The surface this binder covers is a mixed one: a tryptophan on a strand, hydrophobic side chains from neighbouring helices, and flexible-looking loops along the edges. It belongs to an ETS domain-containing protein from Protostomia, and the sequence here may be just one domain of it.

The target: GQIQLWQFLLELLSDCGNSSCITWEGTNGEFKMIDPDEVARRWGERKSKPNMNYDKMSRALRYYYDKNIMTKVHGKRYAYKFDFAGLAQTMQPATVDPVINA

The starting design, a helical minibinder: RKKIIRRIVKLIRKMEKSKDKLVQKLIKVHKSMQAKALGDIKAEDLDKLSDKEFEEKMEEALEKGKGGFLDSLRLLAKVAGEEKEMNKLIKKLQ

The two are predicted to dock like this:
Amino acid sequence: GQIQLWQFLLELLSDCGNSSCITWEGTNGEFKMIDPDEVARRWGERKSKPNMNYDKMSRALRYYYDKNIMTKVHGKRYAYKFDFAGLAQTMQPATVDPVINA
Amino acid sequence: RKKIIRRIVKLIRKMEKSKDKLVQKLIKVHKSMQAKALGDIKAEDLDKLSDKEFEEKMEEALEKGKGGFLDSLRLLAKVAGEEKEMNKLIKKLQ
Repeated sequence: GQIQLWQFLLELLSDCGNSSCITWEGTNGEFKMIDPDEVARRWGERKSKPNMNYDKMSRALRYYYDKNIMTKVHGKRYAYKFDFAGLAQTMQPATVDPVINA
Repeated sequence: RKKIIRRIVKLIRKMEKSKDKLVQKLIKVHKSMQAKALGDIKAEDLDKLSDKEFEEKMEEALEKGKGGFLDSLRLLAKVAGEEKEMNKLIKKLQ
């Protein structure tokens, strides 16, 4: 299936081999893009969008604030925090469900 | 308390058998957060542990971790179709 940006960021974070560009930091769920341009380049590569950059990627992340998936860590550049409780609520098994019994 | 942690580990082992790519990615996410809560251990080192050792590390992570660790476990369980059992077990820990 088509990968979402939040899934892509979690994929990178789950592998410590990516710590040169993105890593868990701070409180649980908090992370920082050490090399935000490289993260954006990899995102663009994954989505076949060669013009992707951090400005575009970060603008897409603001969509997640309204969905309670993620928040911006104020006072720290390139730092964000996953809201896993909000993400779990958003991923309801029957949001627009052809099988409604879940 | 140790009985509940053992059940959580068994449920994690069940979810590890899933062929769903998102479930597999979320298992890695959960273990990366568990490793961060533990301190200097890496997530791949958690993969090398026996079930007993993993239970011990889970208990340690729960004592050291804050809300995000458990919430990542709830998200994994929801995607893997184990939400009801996992939420029941986590509630008993609290």

Every structure and every effect on binding described here is computed, with nothing measured. Each round makes substitutions in the binder and compares the result with the incumbent, the best design so far.

How does V29L+L38E+L75V affect recognition of the target? Predicted recognition suffers, and the starting design stays. The binder's V29, in helix 2, lies against target L10 and W24; its L75, in helix 5, meets target F84, L87 and A88; its L38 has no lasting contact. The variant cannot be placed reliably on the target, and we cannot tell which substitution is responsible.

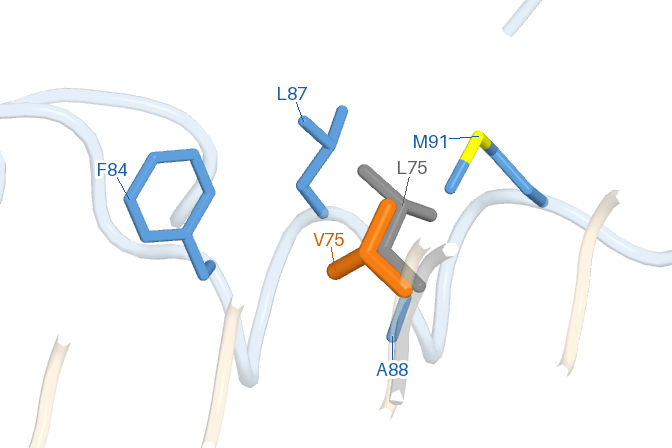
L75V beside target F84, L87, A88 and M91, with the old side chain gray, the new one orange and the target's residues blue. Throughout, dashed lines are the polar contacts of just the one model drawn; the description keeps to bonds found in a majority of the models.

What does V79A do to affinity? Predicted affinity is about the same, so the incumbent remains. Valine in helix 5 rests on target M91, whereas alanine only grazes M91 and P93. The binder's L75 picks up contact with M91, which may make up for the smaller side chain.

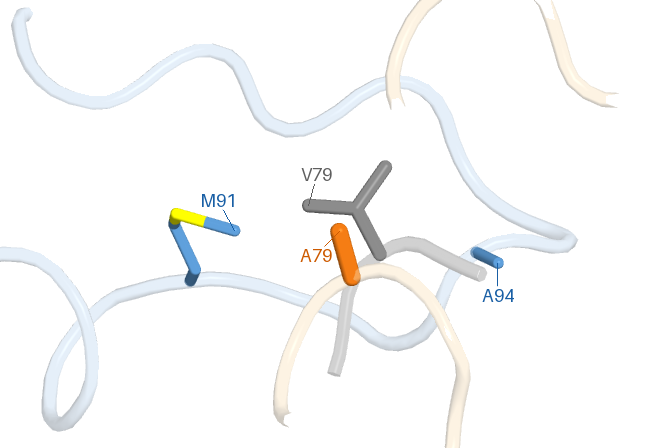
V79A with target M91 and A94.

What would you expect L22R to do to the strength of binding? It probably strengthens it, and this design becomes the incumbent. In helix 2, leucine's contact with target M91 gives way to a hydrogen bond from arginine to the backbone of target Q92. The salt bridge between binder K25 and target E11 disappears, but a long donor reaching the target's loop seems worth the exchange.

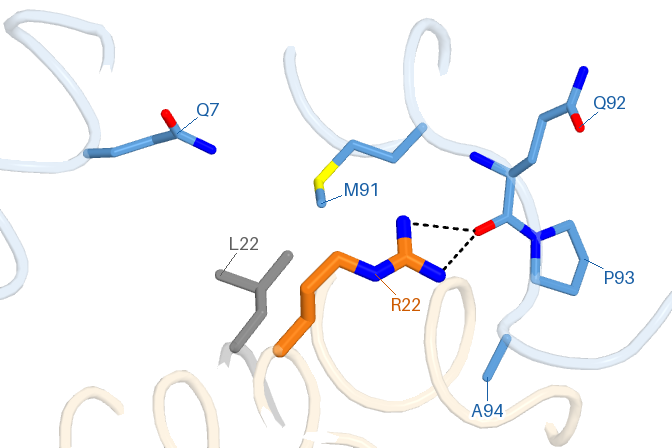
L22R with target Q7, M91, Q92, P93 and A94.

Would V29S hurt how the binder sticks? Yes, it is predicted to hurt badly, and we discard it. No dependable binding mode emerges. Serine is smaller and polar, so it presumably cannot replace valine's hydrophobic fit against target L10 and W24.

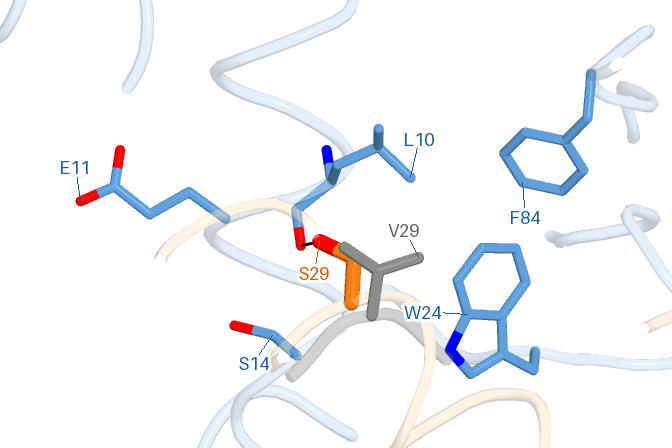
V29S with target L10, E11, S14, W24 and F84.

What happens to recognition with R22P+M33H+S72P? It declines in the model, so the incumbent holds. Binder P22 touches target I100 in place of the Q92 bond. In helix 2, H33 keeps methionine's contact with target W24, loses F84 and bonds to the backbone of target G29. In helix 5, P72 still meets F84. The whole binder shifts, gaining some contacts while its V79 leaves target M91. Prolines can strain helices, but no single substitution can be blamed.

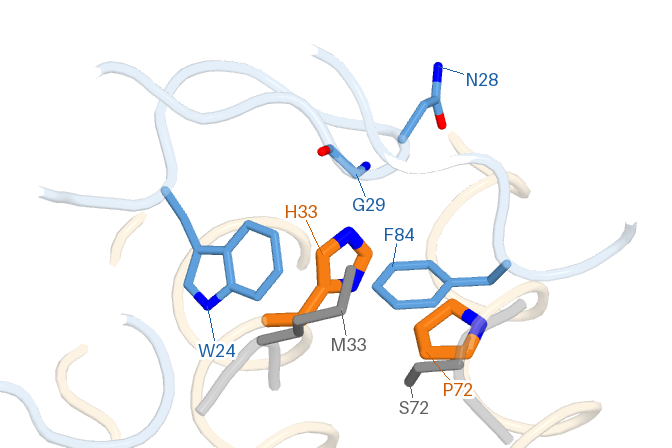
M33H and S72P with target W24, N28, G29 and F84.

Where does V29L+S32Y+L75V leave affinity? Predicted affinity falls steeply, and the variant is dropped with no trustworthy placement. The binder's S32, in helix 2, normally nestles against target S14 and hydrogen-bonds to W24. Tyrosine may be too large there, although the hydrophobic contacts of binder V29 and L75 are altered at the same time.

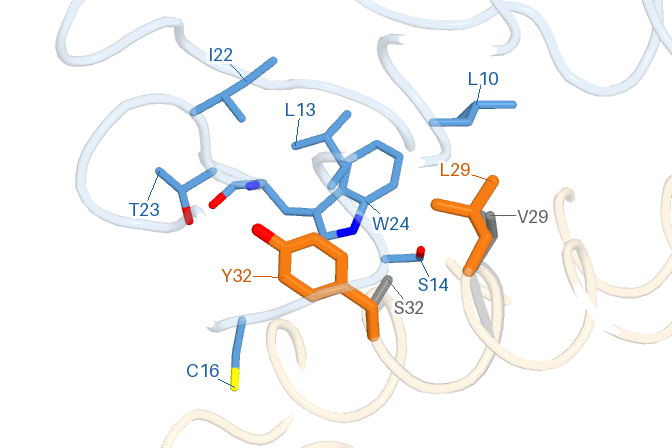
V29L and S32Y, overlaid on the earlier design's pose, with target L10, L13, S14 and W24.

Should K28M change the strength of binding? It is expected to weaken it greatly, and lysine stays. This helix 2 residue of the binder only brushes target S14, yet with methionine the model finds no convincing complex. The contacts do not explain so large a loss.

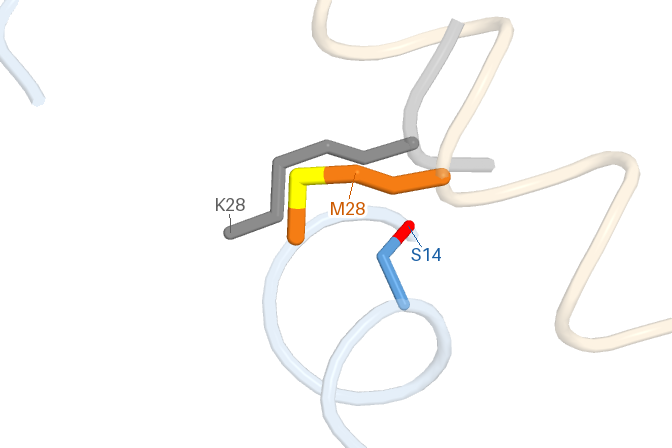
K28M beside target S14.

Would S32G make the binder stick any less well? Yes, far less well by prediction, so it is set aside. Glycine removes the side chain that touches target S14 and can hydrogen-bond to W24, and it tends to loosen helices. Either effect could be why the binder no longer settles in a clear position.

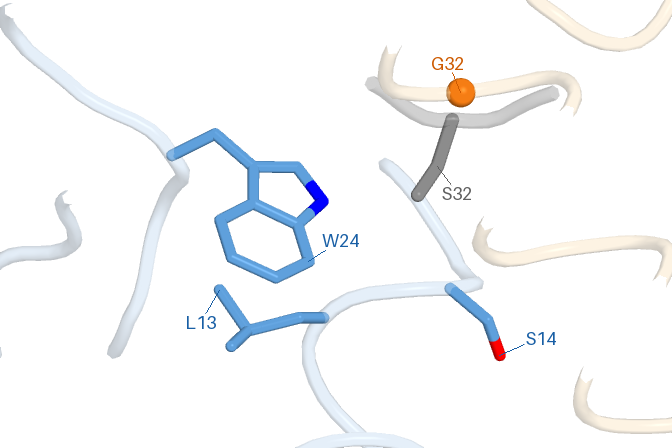
S32G with target L13, S14 and W24.

How does V29L by itself affect recognition? Modelled recognition suffers severely, and valine is retained. Leucine is hydrophobic too, yet the complex becomes uncertain. Since serine also fails, the space beside target L10 and W24 appears to need valine's compact shape as well as its chemistry. This substitution may have contributed to both earlier losses that included it.

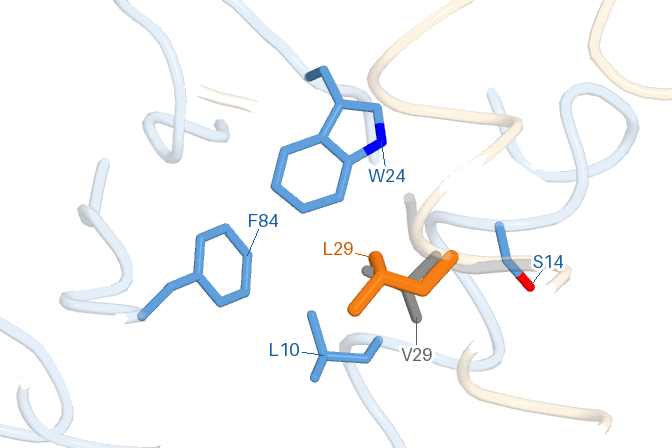
V29L with target L10, S14, W24 and F84.

What does M33R do to affinity? It raises predicted affinity sharply, giving a new incumbent. Arginine preserves methionine's contacts with target W24 and F84 and adds a hydrogen bond to the backbone of target T27. Binder K66 also comes to touch T27, while binder L75 leaves F84. Arginine's stem plausibly serves the aromatic rings while its tip secures the loop.

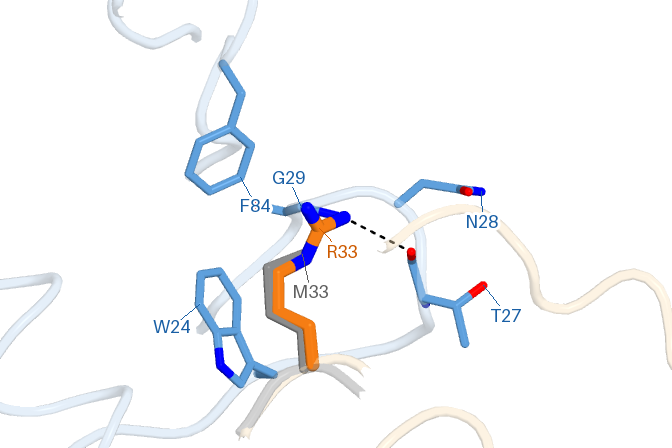
M33R with target W24, T27, N28, G29 and F84.

What would you expect of G68E? Probably much weaker binding, so glycine stays. The binder's G68, early in helix 5, skims target T27 and N28. With glutamate there is no credible docked arrangement, perhaps because the loop passes too close to admit a charged side chain.

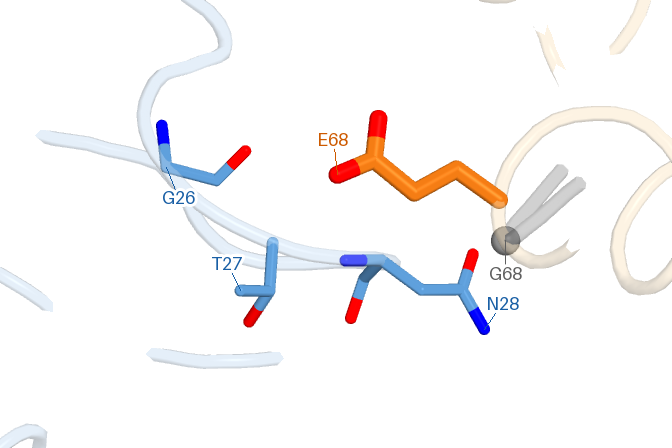
G68E with target G26, T27 and N28.

Would D71A hurt the binder's hold? Yes, the predicted damage is large, and the incumbent stands. Aspartate in helix 5 lies against target F84, and with alanine the binder's position is unresolved. One might expect alanine to suit an aromatic neighbour, so that contact alone offers little explanation.

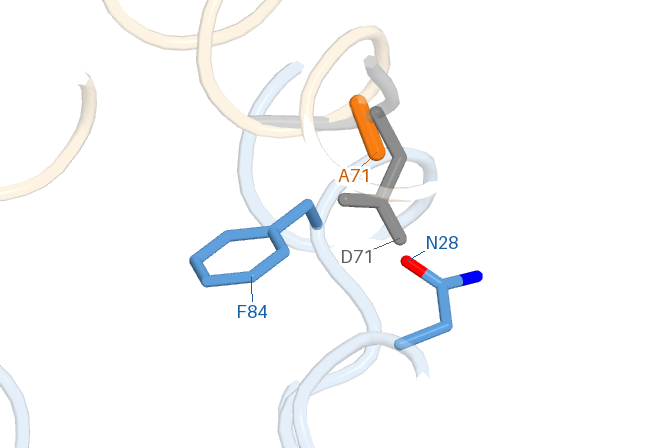
D71A with target N28 and F84.

How does recognition respond to L75D? It deteriorates greatly in the calculation, and we keep leucine. The binder's L75 now rests on target L87, A88 and M91. Aspartate would bring a charge onto this nonpolar patch, a likely reason that no reliable complex is found.

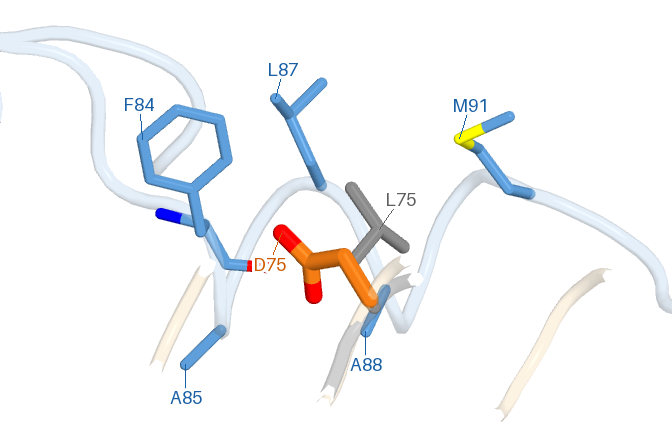
L75D, overlaid on the earlier design's pose, with target F84, A85, L87, A88 and M91.

What does K36N do to affinity? Predicted affinity rises, and the variant takes over. Lysine in helix 2 touches target W24 and bonds to its backbone; asparagine still touches W24 but bonds to the backbone of G26. The backbone of binder G65 gains a hydrogen bond to target T27 as binder K66 loses contact. The shorter polar side chain may fit this loop more closely.

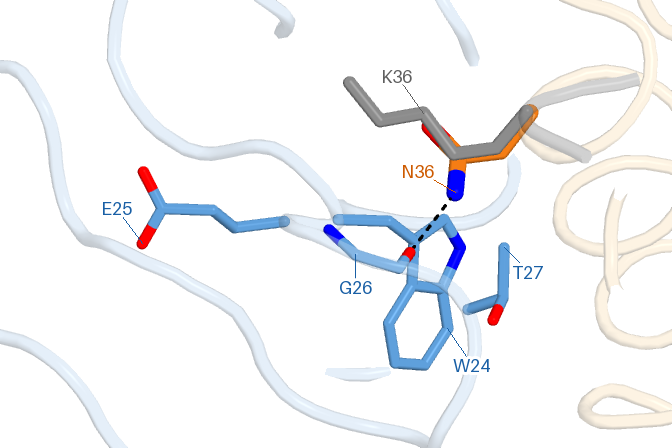
K36N with target W24, E25, G26 and T27.

What should S72L do to the strength of binding? It probably weakens it a great deal, and it is not adopted. The binder's serine sits against target F84, and with leucine the model cannot fix the binder in place. The extra bulk may be hard to accommodate among this incumbent's side chains.

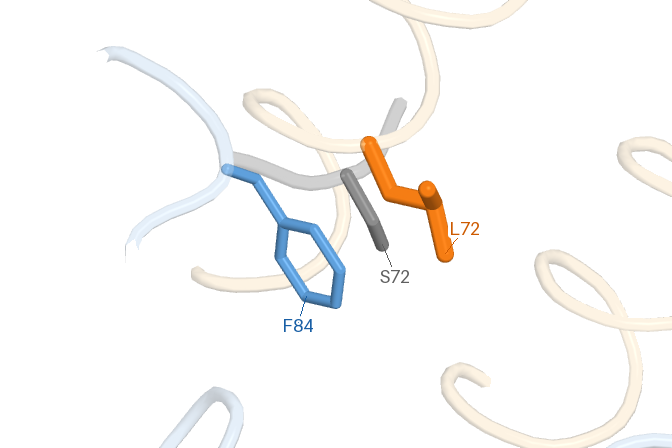
S72L beside target F84.

Would K66R hurt how the binder sticks? Yes, it is predicted to, so lysine remains. This binder loop residue has no persistent contact as lysine and reaches target T27 as arginine. However, binder G65 loses its bond to T27 and binder K42 leaves target C16. The new contact apparently costs more than it brings.

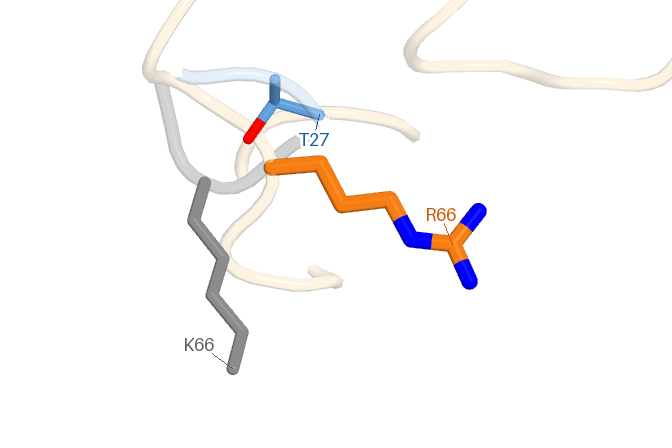
K66R beside target T27.

How does going back with R33M affect recognition? Computed recognition suffers heavily, and arginine is kept. Methionine still meets target W24 and F84, but the bond to the T27 backbone goes. So do binder N36's bond to target G26, binder V29's contact with F84 and binder K42's with C16. In this setting, arginine seems to steady its neighbours too.

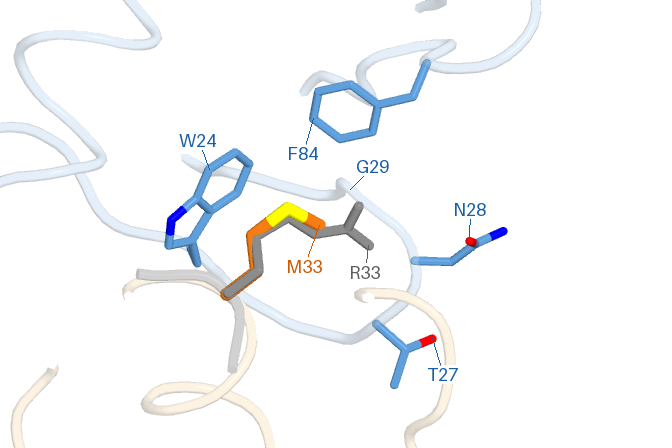
R33M with target W24, T27, N28, G29 and F84.

What does R33M+N36H+S72L do to affinity? It raises predicted affinity, and all three substitutions pass into the incumbent. Binder M33 gives up arginine's hydrogen bond but touches target W24, T27 and F84. Binder H36 lies against target W24 and G26 and bonds to both backbones, while binder L72 meets F84. The binder's V29 moves from F84 to W24, its K64 replaces G65 in bonding to T27, and its K28 gains target S14 as its K42 loses C16.

R33M and S72L are each very damaging alone, so their effects depend on context. Histidine may secure the loop in arginine's place and allow a different fit around F84, but N36H is never tested separately.

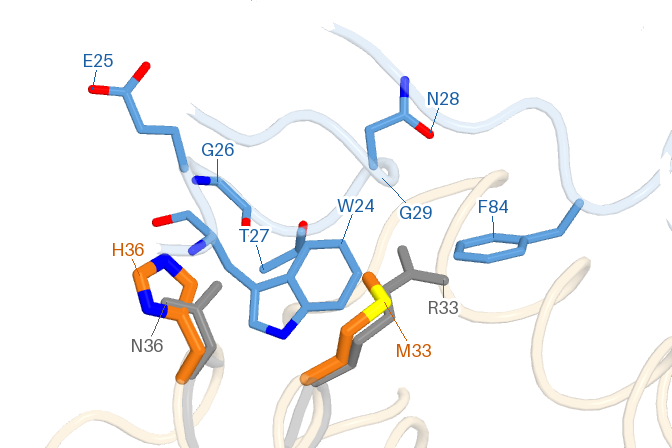
R33M and N36H with target W24, G26, T27 and F84.

What would you expect L72V to do to binding? Probably weaken it considerably, so leucine stays. Valine still touches target F84, but binder V29 loses W24, binder H36 loses its bond to the W24 backbone, and binder K64 loses its bond to T27. Leucine's reach may be what seats this version of the binder.

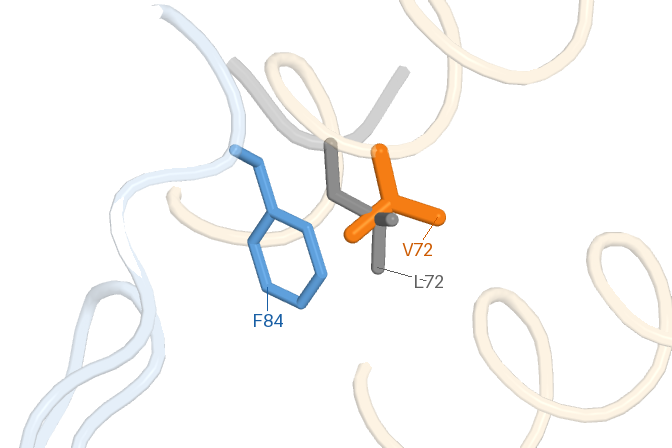
L72V beside target F84.

The best design overall is the incumbent from round 18, which differs from the start by L22R+K36H+S72L. It is predicted to bind far better than the start, with a confidently modelled interface.

Its sequence: RKKIIRRIVKLIRKMEKSKDKRVQKLIKVHKSMQAHALGDIKAEDLDKLSDKEFEEKMEEALEKGKGGFLDLLRLLAKVAGEEKEMNKLIKKLQ

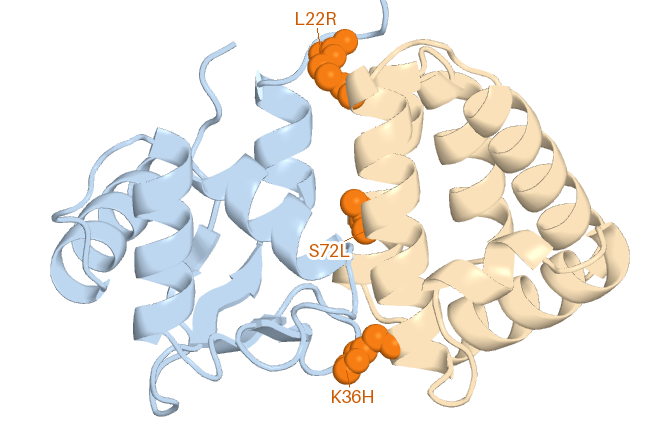
The final complex, with the target pale blue, the binder pale orange and the side chains that differ from the start as orange spheres.

What, then, does this target want? The predictions favor a closely fitted cover over its hydrophobic residues: binder V29 against L10 and W24, binder M33 across W24 and F84, and binder L75 on L87, A88 and M91. The small, polar binder S32 suits target S14 and W24, while binder position 79 tolerates either valine or alanine.

They also favor hydrogen bonds to the target's loops. Binder R22 reaches the backbone of Q92, binder H36 holds the backbone of W24 and G26, and the binder's own backbone between K64 and F69 bonds to T27 and N28. Binder positions 33, 36 and 72 are best chosen together: arginine, asparagine and serine work as one set, and methionine, histidine and leucine score better as another.

In the binder, the predictions argue against serine or leucine at 29, glycine at 32, acidic side chains at 68 or 75, arginine at 66, and shortening L72 to valine in the final set. They also favor keeping K28 and D71, whose modest contacts understate their modelled importance.